A tryptophan on a helix of the target, the non-heme iron-binding ferritin from Lactococcus, marked one end of the binding site. All structures and binding outcomes described here were computed, not measured.

Target sequence: MSNEHTQEVLNQTVADLSKASALVHQIHWYLRGPGFLYLHPKMDELKDQLDEHLDEFAERLITIGGSPVSTLAEFDKNSKIEMTPAVWGKSNSERVKELIVAYKYLTQLFKDGIKIAGDDGDDVTVDLYTTALGDIEKTLWMIEAEVG

Starting binder: SSEEEIFEEFKRKLKEFEEEMVEDLKELFKEYGVDITDEELEELPMPYLKAFFKKKGVDISDEELEEFEKRLKKLSKKYVKKHDEILEEALSQ

The target's Trp141, with Met142 and Ala145 beside it, met the first and fourth helices of the 93-residue minibinder. A second target patch ran from Arg32 through Pro34 and Leu37 to Tyr38. Each variant was built on the working design, the best binder up to that point.

The first entry was for serine in place of Lys15 and isoleucine in place of Glu42; relative to the starting binder, predicted binding deteriorated. Glu42, on the second helix, had shared a backbone hydrogen bond with the target's Gly33, whereas isoleucine only grazed that loop. Serine gave up a faint contact with the target's Gly148.

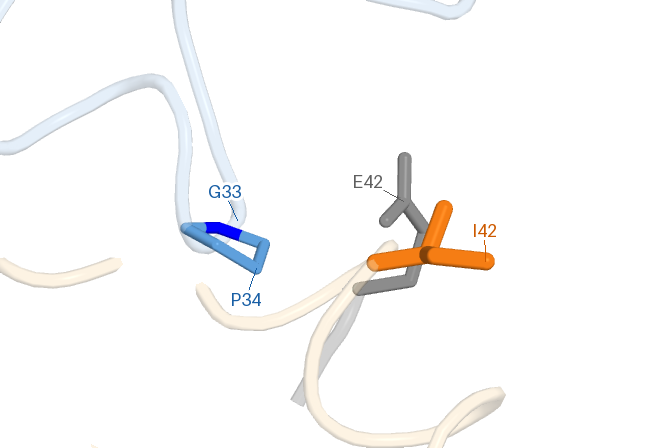
Isoleucine (new side chain, orange) in place of Glu42 (old, gray), beside target Gly33 and Pro34 (blue). In every panel, a dashed line is a polar contact in that particular model; the text goes by what most predictions agree on, which may be fewer bonds.

Given histidine in place of Glu18 and glutamate in place of Asp84, the model expected improved binding. Glu18 had hardly reached the target's Tyr38; histidine lay against it and hydrogen-bonded to both Tyr38 and Glu146. A donor near that target acid plausibly outweighed the cost at position 84, which lost its salt bridge to the target's Lys42 and stayed near the like-charged Glu45. Both edits entered the working design.

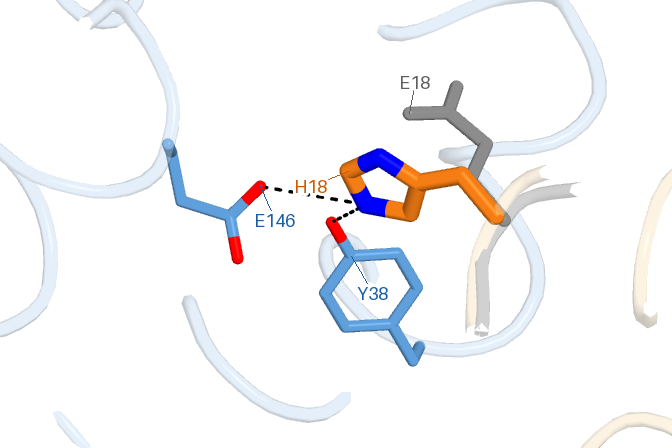
Histidine in place of Glu18, with target Tyr38 and Glu146.

For this binder, isoleucine in place of Phe10 and glutamate in place of Lys11 greatly hindered predicted binding. Phe10 had covered the target's Trp141, Met142 and Ala145, and Lys11 its Ala145 and Gly148. Neither replacement held a contact, and their first-helix neighbours Ile6 and Phe7 also lost Trp141.

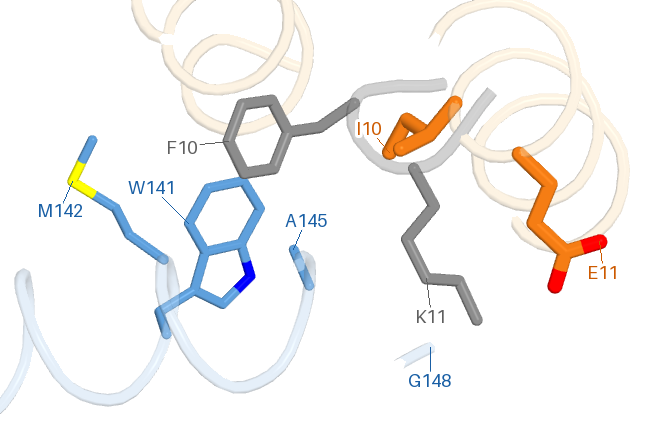
Isoleucine and glutamate in place of Phe10 and Lys11, with target Trp141, Met142, Ala145 and Gly148.

With tyrosine in place of both Lys11 and Pro45, modelled binding fell far below the working design's. Tyr45, in a binder loop, still met the target's Arg32 and added a hydrogen bond to its Trp29 backbone. However, Tyr11 lost the target's Ala145, and Ile6 and Phe7 again left its Trp141, probably costing more than the new bond supplied.

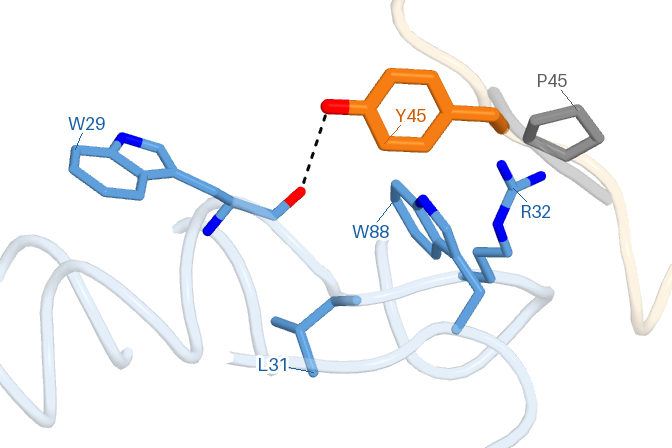
Tyrosine in place of Pro45, with target Trp29, Leu31, Arg32 and Trp88.

Given methionine in place of Phe7 and serine in place of Leu72, expected binding was diminished. Methionine kept the target's Trp141 and Ala145 but lost Glu144, while the small, polar serine on the fourth helix scarcely reached the target's Leu37. Reduced nonpolar cover at either spot could have been responsible.

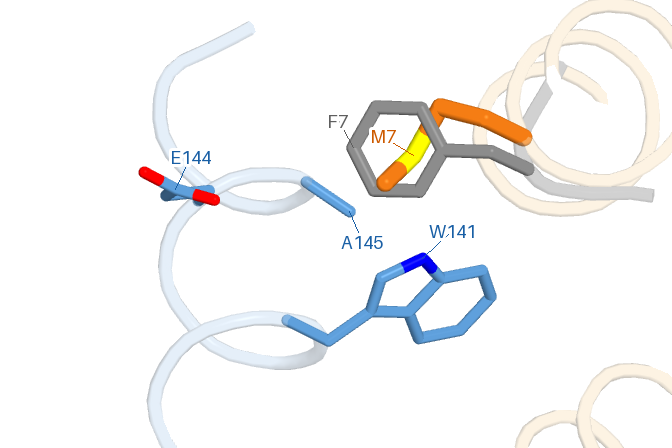
Methionine in place of Phe7, with target Trp141, Glu144 and Ala145.

Arginine in place of Met21, with alanine in place of Leu75, severely hindered computed binding. Met21 had nestled among the target's Pro34, Leu37 and Tyr38; arginine kept only Leu37, while alanine shed a marginal contact there. The binder shifted, and its Ile6 and Phe7 lost the target's Trp141. A charge seemed ill suited to this nonpolar patch.

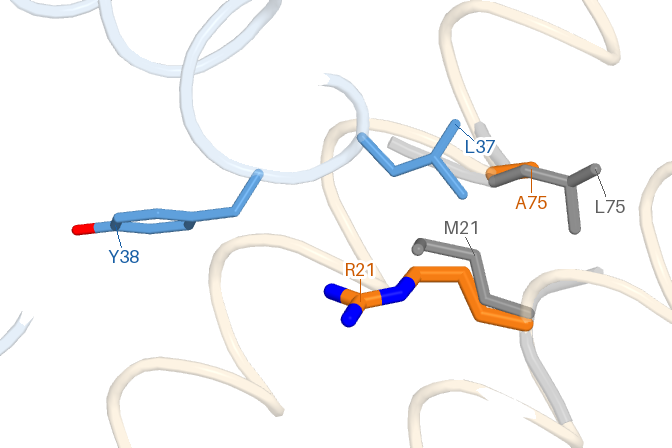
Arginine and alanine in place of Met21 and Leu75, near target Leu37 and Tyr38, with the old binder overlaid on the new pose.

The next entry was for leucine in place of Val80 and phenylalanine in place of Leu91; predicted binding deteriorated. Both sat on the fourth helix. Phe91 retained the target's Lys138 and Trp141, but Leu80 traded its Tyr38 for the charged Lys42 and Glu45, possibly poorer company for a hydrocarbon side chain.

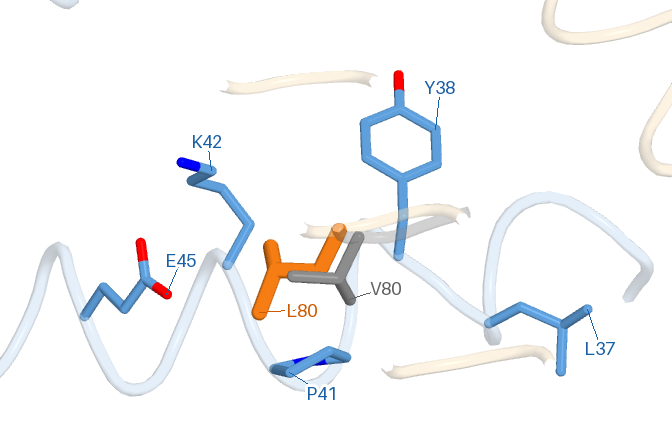
Leucine in place of Val80, with target Tyr38, Pro41, Lys42 and Glu45.

Given valine in place of Leu44 and lysine in place of Leu75, the model expected improved binding. Val44 preserved the binder loop's backbone hydrogen bond to the target's Gly33, and Lys75 made no lasting contact. The target's Leu37 gained the binder's Met46 and Tyr79 but lost Met21, and Val80 left the target's Pro41. These contacts did not clearly explain the gain. Both edits were carried forward.

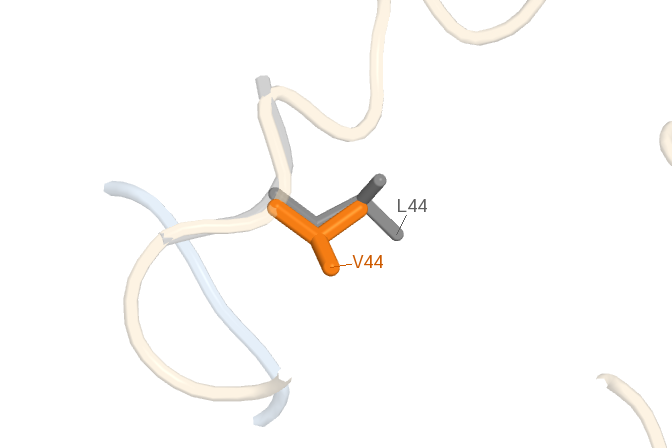
Valine in place of Leu44, with no target residue near enough to draw.

For this new working design, phenylalanine in place of both Met46 and Leu87 was predicted to be roughly neutral. Phe46 met the same target residues as methionine: Gly33, Phe36 and Leu37. Phe87 extended from the target's Met142 to Lys138 and Trp141, and the binder's His83 gained a hydrogen bond to target Glu146. The extra contacts brought no evident benefit, and neither edit was kept.

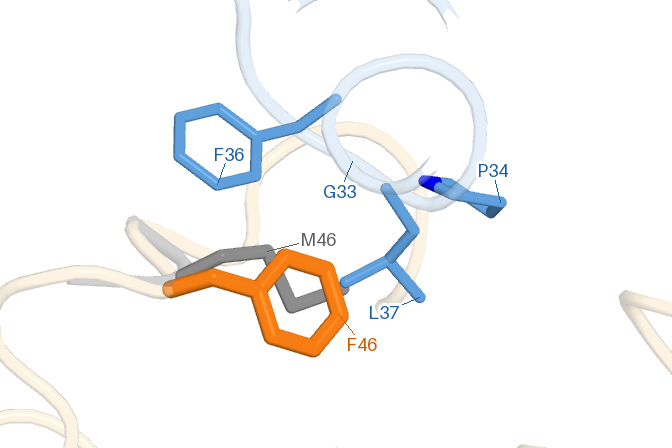
Phenylalanine in place of Met46, with target Gly33, Pro34, Phe36 and Leu37.

With methionine in place of Phe17 and leucine in place of His83, modelled binding deteriorated relative to the working design. Both replacements still touched the target's Tyr38, though neither offered it a ring, and leucine could not hydrogen-bond. The binder's Met46 also lost the target's Leu37.

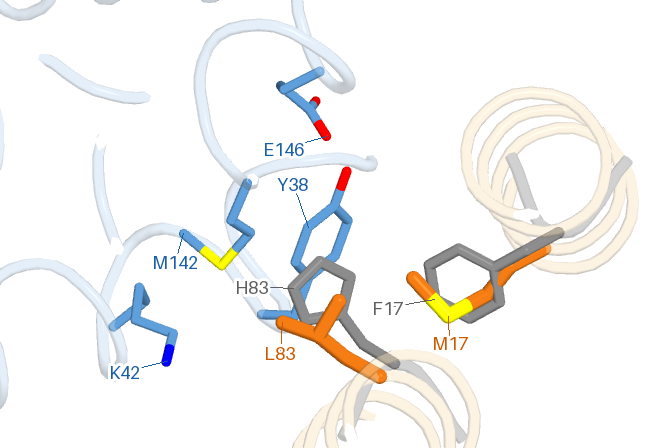
Methionine and leucine in place of Phe17 and His83, with target Tyr38, Lys42, Met142 and Glu146.

Given tyrosine in place of Phe10 and methionine in place of Phe17, expected binding was about unaltered. Tyr10 kept an aromatic ring on the target's Trp141, Met142 and Ala145, and Met17 still met its Tyr38. Methionine's apparent tolerance here suggested that Leu83 had been the previous variant's main liability. The working design stood.

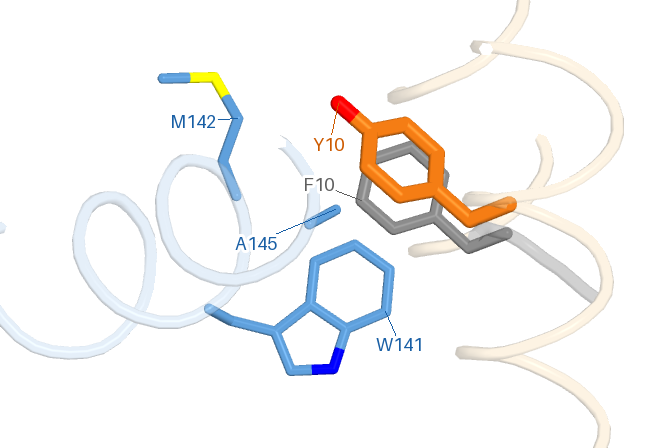
Tyrosine in place of Phe10, with target Trp141, Met142 and Ala145.

For this binder, leucine in place of Phe10 and arginine in place of Leu14 greatly hindered predicted binding. Arg14 exchanged contact with the target's Ala145 for a salt bridge to Glu146. Leu10 made no stable contact, the binder moved, and Ile6 and Phe7 came off the target's Trp141. As with isoleucine, a branched chain at position 10 seemed a poor substitute for a broad ring.

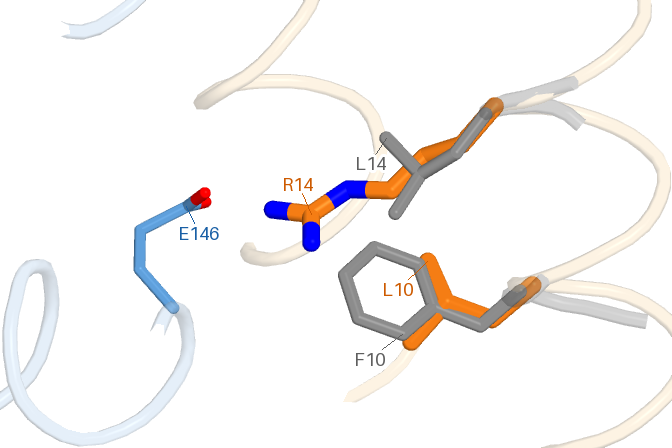
Leucine and arginine in place of Phe10 and Leu14, near target Glu146, with the old binder overlaid on the new pose.

The following entry was for valine in place of Phe17 and asparagine in place of His83; computed binding deteriorated sharply. Asn83 still touched the target's Tyr38, but the short valine did not, and the binder's Met21 lost it too. Shrinking both side chains probably left that ring poorly covered.

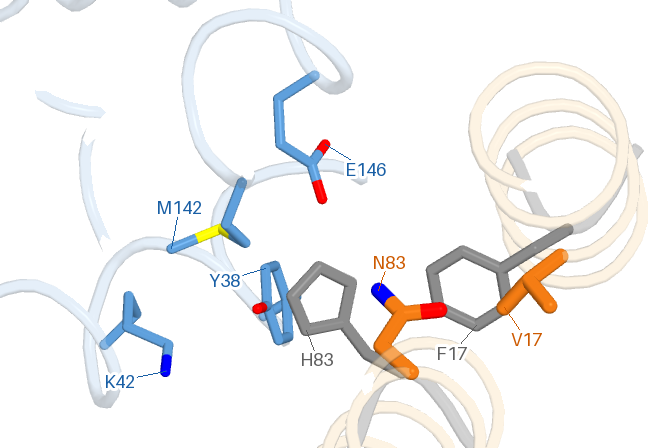
Valine and asparagine in place of Phe17 and His83, with target Tyr38, Lys42, Met142 and Glu146.

Given phenylalanine in place of Lys11 and glutamate in place of Leu41, the model expected greatly diminished binding. Phe11 retained the target's Ala145 and Gly148. Leu41, on the second helix, had rested against the target's Pro34, which glutamate merely brushed. A charge beside the nonpolar proline was a plausible cause, although losing the lysine may also have mattered.

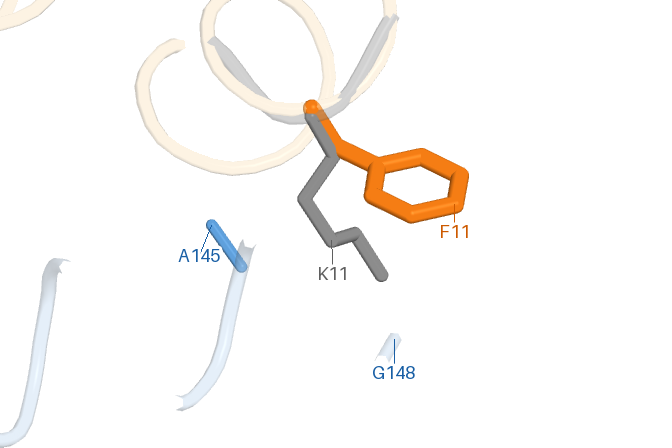
Phenylalanine in place of Lys11, with target Ala145 and Gly148.

Leucine in place of Glu43, with phenylalanine in place of Leu87, was about neutral for predicted binding. Position 43 only skimmed the target's Arg32 with either side chain. Phe87 again added the target's Lys138 and Trp141 without apparent profit, and the edits were dropped.

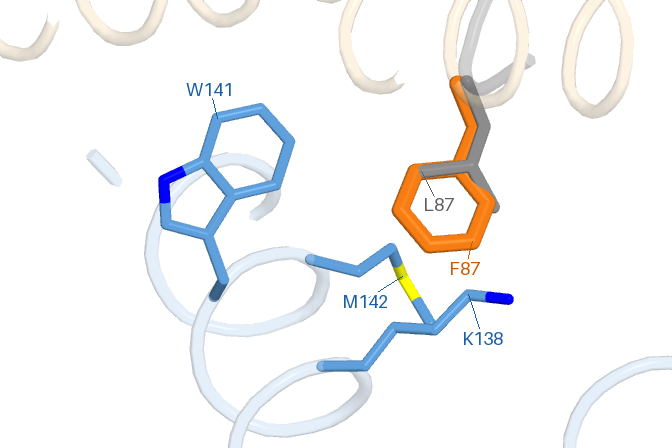
Phenylalanine in place of Leu87, with target Lys138, Trp141 and Met142.

With glutamine in place of Leu72 and isoleucine in place of Leu87, modelled binding deteriorated greatly. Ile87 reached the same target residues that phenylalanine had, and the binder's Glu88 gained a salt bridge to target Lys138. Gln72 still met the target's Leu37, but the binder's Leu25 left it and Ser76 lost its hydrogen bond to that residue's backbone. Like the serine variant, this hinted that position 72 was better nonpolar.

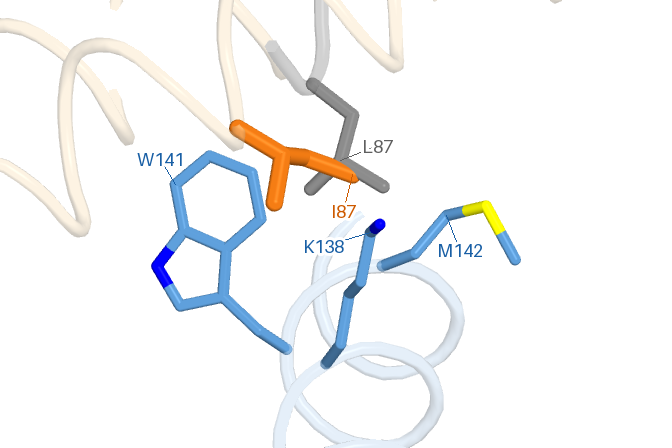
Isoleucine in place of Leu87, near target Lys138, Trp141 and Met142, with the old binder overlaid on the new pose.

The best design carried His18, Val44, Lys75 and Glu84. It was predicted to bind far better than the starting binder, with a confidently modelled interface.

Final binder: SSEEEIFEEFKRKLKEFHEEMVEDLKELFKEYGVDITDEELEEVPMPYLKAFFKKKGVDISDEELEEFEKRLKKKSKKYVKKHEEILEEALSQ

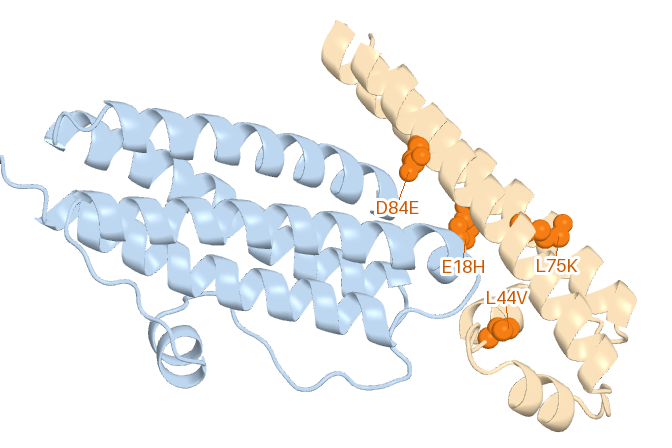
The final complex, with the target pale blue, the binder pale orange and the changed side chains as orange spheres.

The predictions favored covering both target patches, although paired edits left individual contributions inferred. Against the target's Trp141, Met142 and Ala145, they favored a binder with Phe7, an aromatic ring at position 10, Lys11 and Leu14. Around its Tyr38, they favored a large nonpolar residue at 17, compact Val80, His83, and a histidine at 18 able to hydrogen-bond. Its Pro34 and Leu37 suited nonpolar side chains at binder positions 21, 41 and 72, and its Gly33 a backbone hydrogen-bond partner. The changes to avoid were polar or charged residues on that nonpolar patch, shortened side chains around the target's Tyr38, and anything that drew the first helix off its Trp141, even in exchange for a new hydrogen bond or salt bridge.